A nanobody against a RelE/StbE family toxin

The target is a type II toxin-antitoxin mRNA interferase toxin of the RelE/StbE family, from Candidatus Nomurabacteria: MKIIPGKKFEKKVAKLPLVVQKALSSKLIIFVSNPFAVVLNNHQLHREKKQYRSINITADYRILYEQYDEDTVRLIDIDTHSNLY

The starting binder is a 124-residue nanobody, numbered sequentially rather than by an antibody scheme: QVQLQESGGGLVQAGGSLRLSCAASEHTDNYRALGWFRQAPGKEREFVAAILRIGDDTYYADSVKGRFTISRDNAKRTQYLQMSSLKPEDTAVYYCAAFVRDPDDPLGPYELYWGQGTQVTVSS

Predicted complex (target, then binder):
Amino acid sequence: MKIIPGKKFEKKVAKLPLVVQKALSSKLIIFVSNPFAVVLNNHQLHREKKQYRSINITADYRILYEQYDEDTVRLIDIDTHSNLY
Amino acid sequence: QVQLQESGGGLVQAGGSLRLSCAASEHTDNYRALGWFRQAPGKEREFVAAILRIGDDTYYADSVKGRFTISRDNAKRTQYLQMSSLKPEDTAVYYCAAFVRDPDDPLGPYELYWGQGTQVTVSS
């Protein structure tokens, strides 16, 4: 699986606390190998966001991603649960 | 090109120790994370351990915490998995991995690159 970080995603990550950036990297290596690993809580969003899926990075932080093609995902956004949903 | 090669697998008795090594090409120098995964017969490949480039932070699957230690030597482009207190359920093919973006494509995707695997067999 290939991962394409979007421009908005990258800009937001650069402003996050270093501890969150490290957690992102630890979860991404798991995600690429097993996207549905239990620790990720991977799930589809509802209604106008149903093209996106969410995975957990920390207790509060989530990323949104979309399936770009069969072997590639695009990382769309990162923020706290309350800010994304 | 990204190349990874494991070594150090073999047969060991339960309670024993083993050290796995993974040599990598220079194309992994700007890795985001390095890791080890394993796959037992009839099971999916599972995460074992990771080490981040930034901060050298380490992460472990719950099943190996306290028994396995991941480390690296960036000058030798080598990562290690020290395995201790081995159990029969640790029997698997072990794969080293590098999570990296192609240095010739700085706007391209991140990918997880794999070695060919090394067999670890723990007898009871």

The site has two parts. A helical stretch of the target presents Lys22, Ser25 and Ser26, followed by the hydrophobic Leu28, Ile29, Ile30 and Val32, and then Ser33. Nearby, an N-terminal strand runs from Lys2 to Pro5. The nanobody meets the helix with all three CDRs and part of its framework, and CDR3 also lies along the strand. Every structure and every change in binding described here comes from computation, not experiment.

The first mutant combines R32K and A33R in CDR1 and ranks far lower than the starting design. Originally, the binder's Arg32 hydrogen-bonds to the target's Ser25, while Ala33 rests against the target's Ile29. The mutant cannot be placed reliably on the toxin. A long, charged arginine is plausibly a poor neighbour for isoleucine, but the two mutations cannot be judged separately.

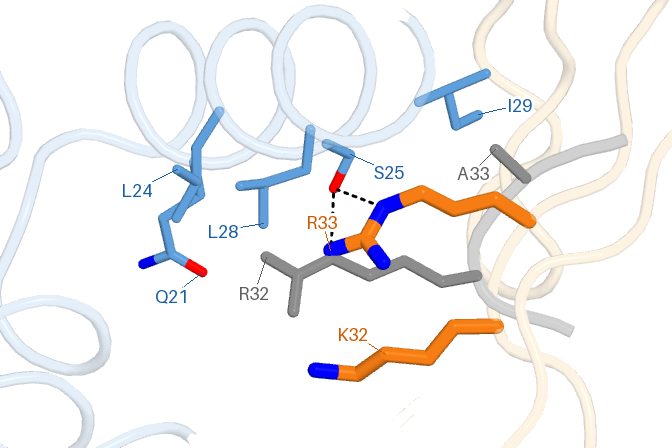
R32K and A33R near the target's Ser25, Leu28 and Ile29, with old side chains in gray, new ones in orange and target residues in blue. These views use one predicted model apiece and draw its polar contacts as dashes; the text goes by what most predictions agree on, which may be fewer bonds.

L52V, in CDR2, is predicted to improve binding. Valine keeps leucine's contacts with the target's Lys22 and Ser25 and adds Ser26, while the binder's Ile54 now reaches Lys22. The shorter side chain probably lets the loop settle closer to the helix. This mutant becomes the running best.

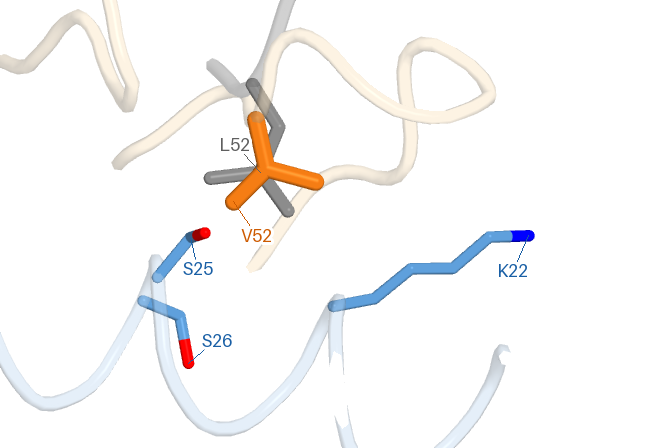
L52V with the target's Lys22, Ser25 and Ser26.

Pairing A33Y with Y110L is predicted to be severely damaging. In the running best, Tyr110 of CDR3 touches the target's Pro5 and forms a backbone hydrogen bond with its Ile3. No dependable model of the mutant complex emerges. Tyrosine may be too bulky for alanine's place beside the target's Ile29, though the leucine could also contribute.

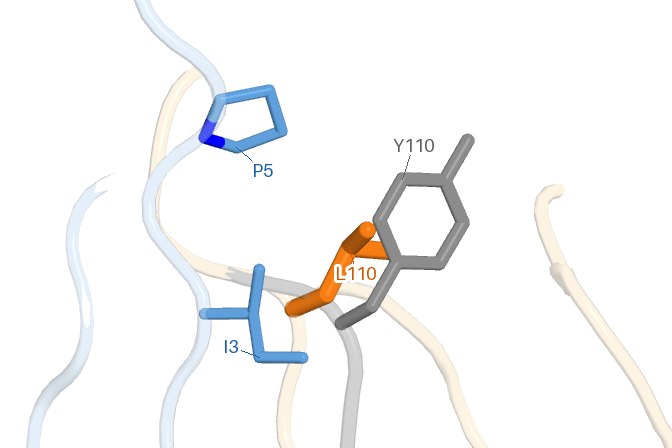
Y110L with the target's Ile3 and Pro5.

The combination of R32K and Y110N is far inferior by the score, and its position on the target is uncertain. Lysine keeps arginine's charge but offers fewer hydrogen-bond donors to the target's Ser25, and asparagine has little nonpolar surface to lay against the target's Pro5. Either change could be responsible.

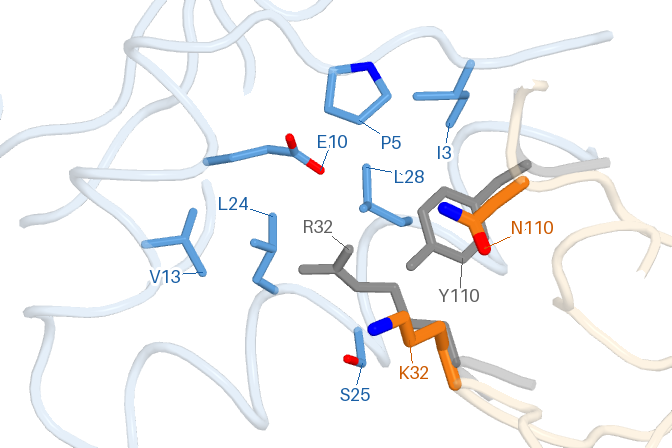
R32K and Y110N among the target's Ile3, Pro5, Ser25 and Leu28.

Together, F99L and Y110M in CDR3 are predicted to boost binding. Leu99 retains phenylalanine's contacts with the target's Leu28, Ile29 and Val32 but gives up Ile3. Met110 preserves the backbone hydrogen bond to Ile3 and now leans on that residue instead of Pro5. The two aliphatic side chains may share this hydrophobic surface more comfortably than two rings do. Neither can be credited alone, and both pass into the running best.

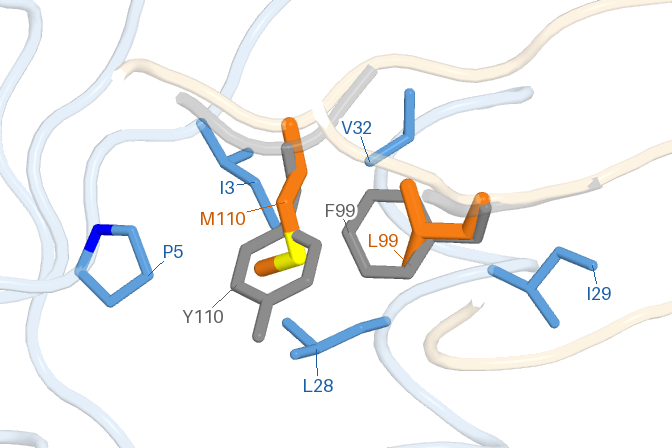
F99L and Y110M with the target's Ile3, Pro5, Leu28, Ile29 and Val32.

G35L, in CDR1, is predicted to impair binding sharply. Like glycine, the leucine only grazes the target's Ile29. The binder's Tyr59 gains a contact with Ile29, but its framework residues Phe37 and Phe47 lose Ile29 and Ile30, respectively, and Arg32 loses its hydrogen bond to Ser25. The added bulk seems to displace the helix.

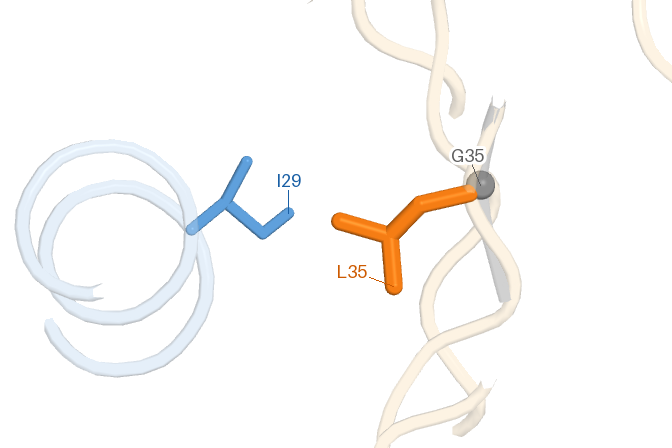
G35L beside the target's Ile29, with the old binder laid onto the new pose.

With V52W, the design ranks far lower. Tryptophan touches the target's Ser25 alone, where valine also meets Lys22 and Ser26. The binder's Ala50 and Tyr59 find new contacts, but Ile54 leaves the target's Leu18 and Lys22, and the Arg32 hydrogen bond disappears. Valine, leucine and tryptophan thus fall in order of size, suggesting that space here is tight.

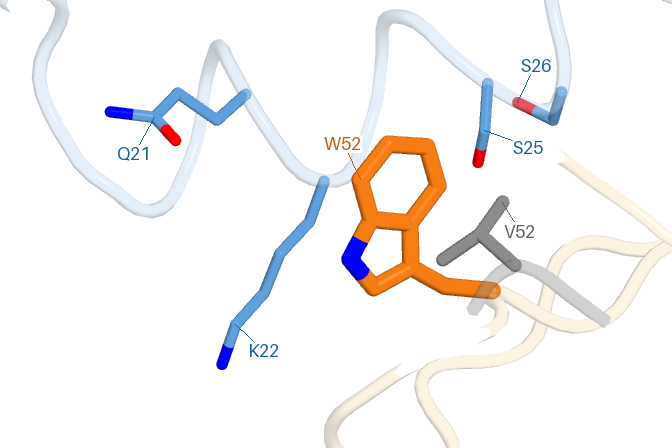
V52W with the target's Gln21, Lys22, Ser25 and Ser26.

A33G is predicted to diminish binding. Without the methyl group, this position scarcely reaches the target's Ile29, and the binder's Leu112 loses Ile29 too. Tyr59 of the binder gains a hydrogen bond to the backbone of the target's Ala23, which apparently does not make up for the weaker hydrophobic packing.

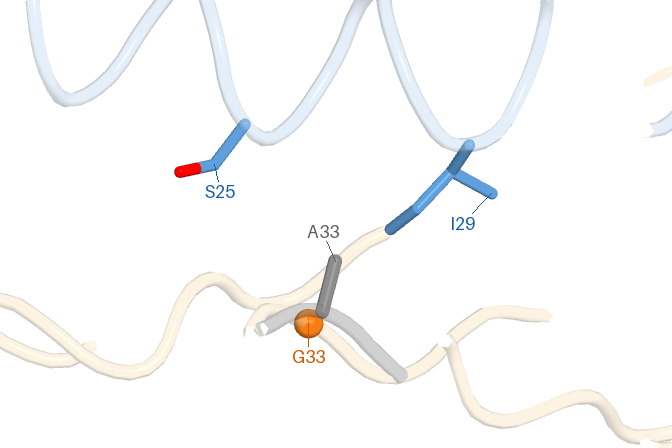
A33G with the target's Ser25 and Ile29.

A mutant carrying R32H and Y59N is predicted to be highly damaging. His32 still hydrogen-bonds to the target's Ser25 and also touches Leu28, whereas Asn59 in CDR2 all but loses the contact that tyrosine makes with the target's Ser26. This points toward the missing ring, although the loss of arginine's charge could matter too.

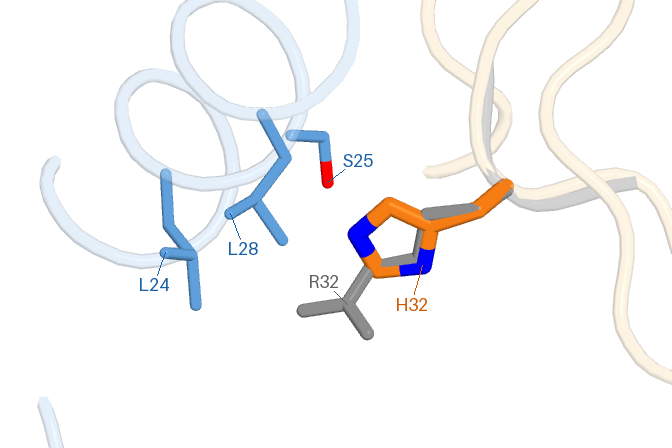
R32H with the target's Leu24, Ser25 and Leu28.

L34M with Y59L also ranks far below the running best. Position 34 remains at the fringe of the target's Ile29, and Leu59 still touches Ser26, but the binder's Val52 loses Lys22. These modest changes do not explain so large a drop. Both mutants lacking Tyr59 fare badly, though each carries a second mutation.

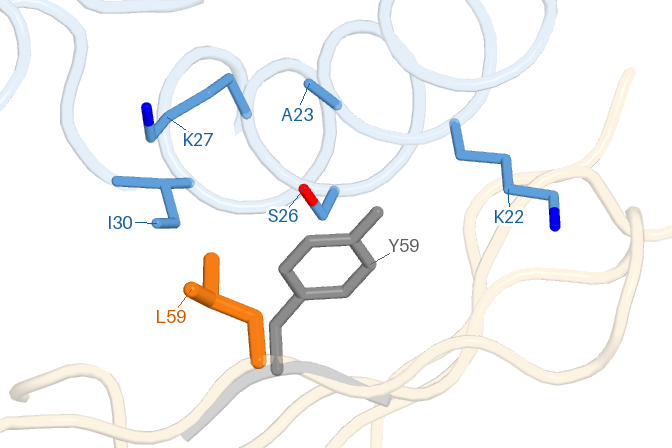
Y59L with the target's Lys22, Ala23, Ser26, Lys27 and Ile30.

P109T, in CDR3, is predicted to be advantageous. Threonine touches the target's Lys2 as proline does, and the differences lie around it. The binder's Glu111 gains a salt bridge with Lys2, Leu107 reaches the target's Ile4, and Tyr59 reaches its Ala23, while the salt bridge from the binder's Arg101 to the target's Glu10 is lost. Removing proline's constraint may let the loop fit the strand better. Thr109 joins the running best.

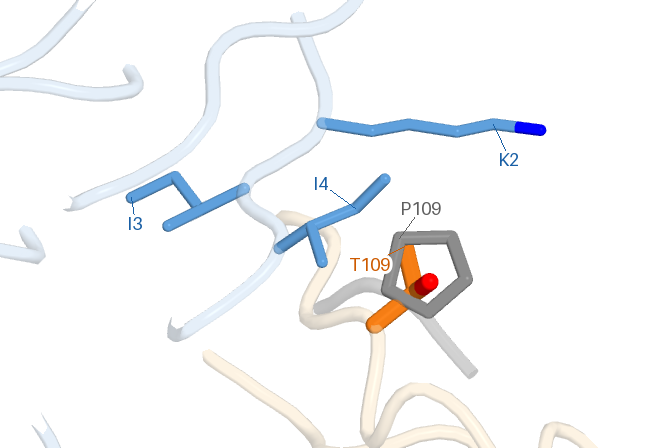
P109T with the target's Lys2, Ile3 and Ile4.

A50L, in CDR2, is far inferior by the score. Alanine only brushes the target's Ile29, and leucine engages Ser26, Ile29 and Ile30. Yet the binder's Phe47, Val52 and Tyr59 lose their contacts with Ile30, Lys22 and Ala23, respectively. The leucine seems to act as a wedge, gaining contacts at its neighbours' expense.

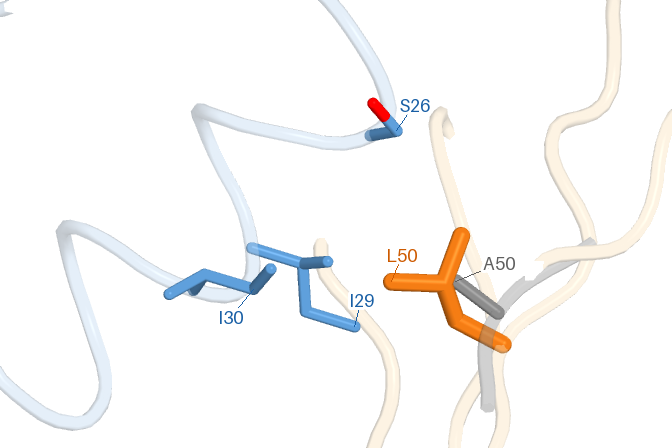
A50L with the target's Ser26, Ile29 and Ile30.

G108S is predicted to be tolerated, with essentially no change in rank. Glycine lies just within reach of the target's Ile3 and Pro5, and serine makes a fuller contact with Pro5. This part of CDR3 appears to have room for a small side chain but little to gain from serine, and the running best keeps Gly108.

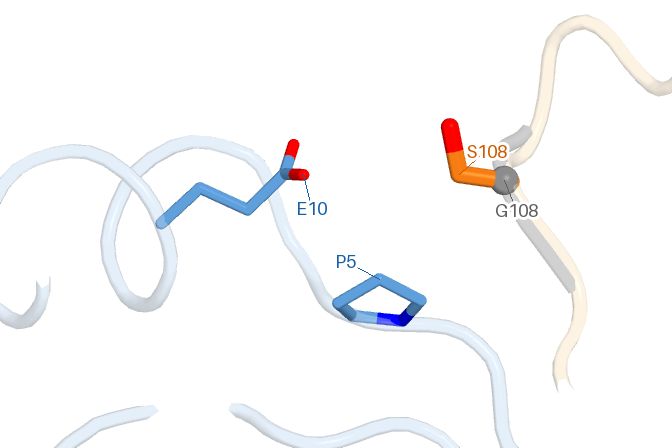
G108S with the target's Pro5 and Glu10.

M110R is predicted to impair binding. Arginine keeps the backbone hydrogen bond and the contact with the target's Ile3, but not the contact with Pro5 that methionine now makes. The binder's Arg32 also loses its hold on the target's Ser25 and Leu28. A positive charge may suit this nonpolar patch poorly, and could repel Arg32.

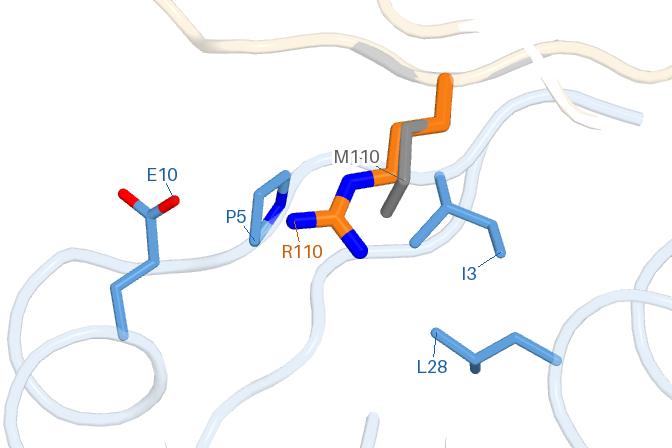
M110R with the target's Ile3, Pro5, Glu10 and Leu28.

A33M is predicted to diminish binding greatly. Methionine reaches the target's Leu28 as well as Ile29, but the binder's Arg32 no longer rests against Ser25 and Leu28, and Phe47 shifts from the target's Ile30 to Ile29. Considered alongside glycine and the paired arginine and tyrosine mutants, this suggests a space about the size of a methyl group.

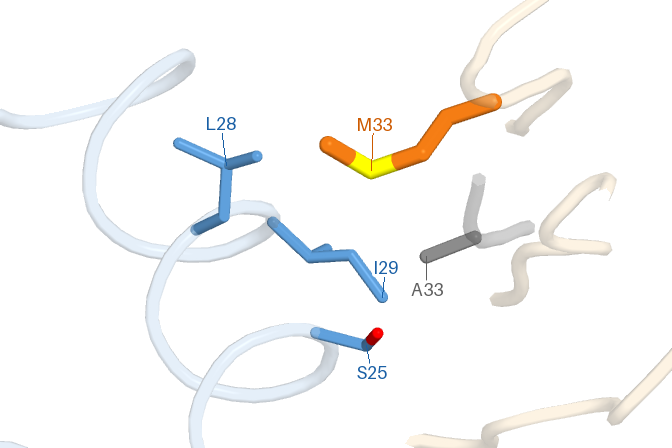
A33M with the target's Ser25, Leu28 and Ile29.

The L99G mutant ranks far lower and yields no trustworthy docked structure. Glycine removes the side chain that covers the target's Leu28, Ile29 and Val32, and may also loosen CDR3. Since phenylalanine and leucine both support a modelled complex, the position probably needs substantial hydrophobic bulk.

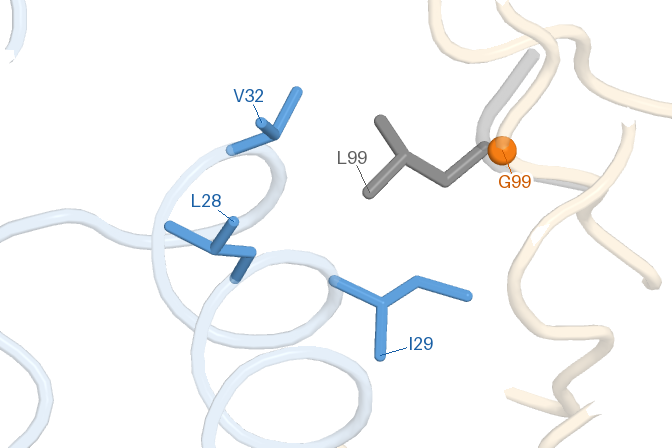
L99G with the target's Leu28, Ile29 and Val32.

T109R combined with L112F is inferior by the score. Arg109 contacts the target's Ile4 instead of Lys2, while Phe112 keeps leucine's partners, Ile29, Val32 and Ser33. The binder's Phe37 gains the target's Ile30, but Trp114, Arg32 and Tyr59 lose Ser33, Leu28 and Ala23, respectively. Repulsion from Lys2 and crowding by the ring are both possible causes.

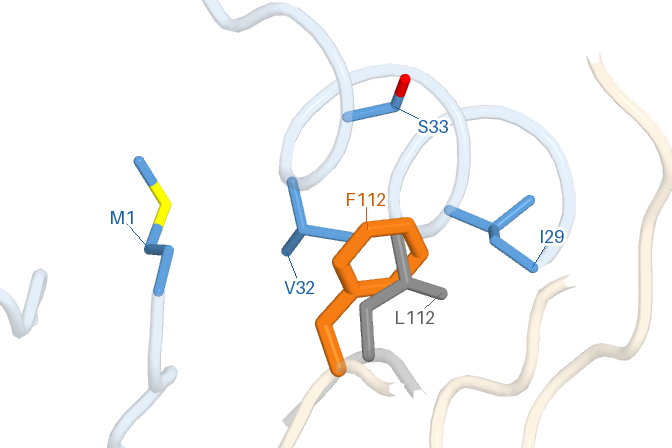
L112F with the target's Met1, Ile29, Val32 and Ser33.

I54L and D57N, both in CDR2, are together predicted to be tolerated, leaving the rank about level. Leu54 keeps isoleucine's contact with the target's Lys22 but not with Leu18, and Asn57 replaces aspartate's salt bridge to Lys22 with a hydrogen bond. A neutral partner for this lysine appears adequate, at least in this pairing. Neither mutation is carried forward.

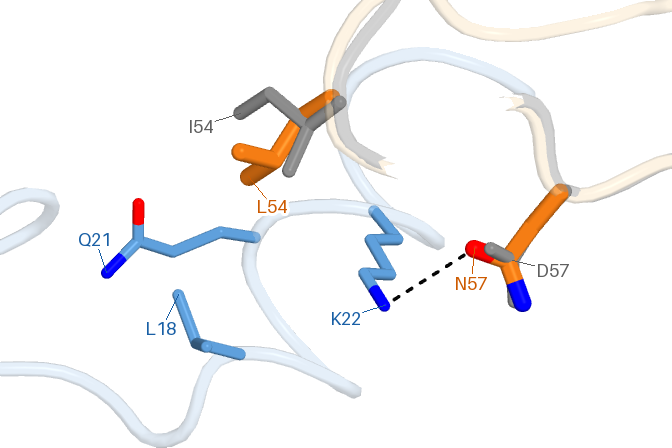
I54L and D57N with the target's Leu18, Gln21 and Lys22.

The best design overall carries L52V, F99L, P109T and Y110M. It ranks far higher than the start, and its interface is predicted with confidence.

Its sequence is: QVQLQESGGGLVQAGGSLRLSCAASEHTDNYRALGWFRQAPGKEREFVAAIVRIGDDTYYADSVKGRFTISRDNAKRTQYLQMSSLKPEDTAVYYCAALVRDPDDPLGTMELYWGQGTQVTVSS

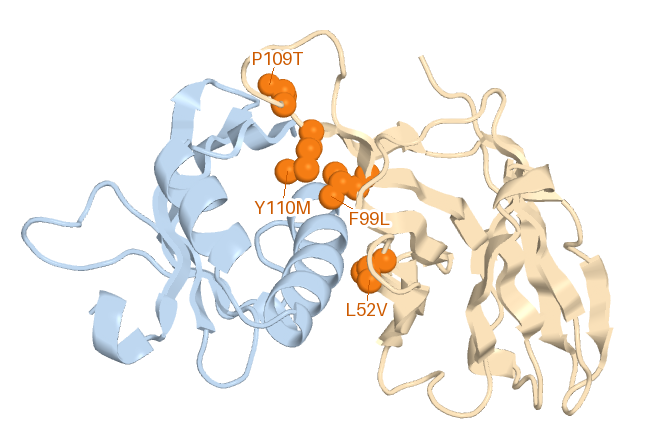
The whole final complex, with the target in pale blue, the binder in pale orange and the side chains that differ from the start as orange spheres.

For this target, the predictions favor a close hydrophobic fit around the toxin's Leu28, Ile29, Ile30 and Val32. The binder supplies a sizeable nonpolar side chain at Leu99 and a single methyl at Ala33, surrounded by Phe37, Phe47 and Leu112. Gly35 and Ala50 are best left small. Toward the toxin's Lys22, Ser25 and Ser26, the predictions favor compact Val52 and a polar partner for the lysine at position 57, charged or neutral. Arg32 and Tyr59 are worth keeping, although neither is tested alone.

Along the toxin's strand, the favored arrangement is a backbone hydrogen bond to Ile3 from the binder's flexible, nonpolar Met110, threonine rather than proline at 109, and Glu111 paired with the toxin's Lys2. The changes to avoid are added bulk at binder positions 33, 35, 50 and 52, glycine at 33 or 99, and arginine at 110. On this surface, a larger side chain that gains contacts of its own tends to cost its neighbours theirs.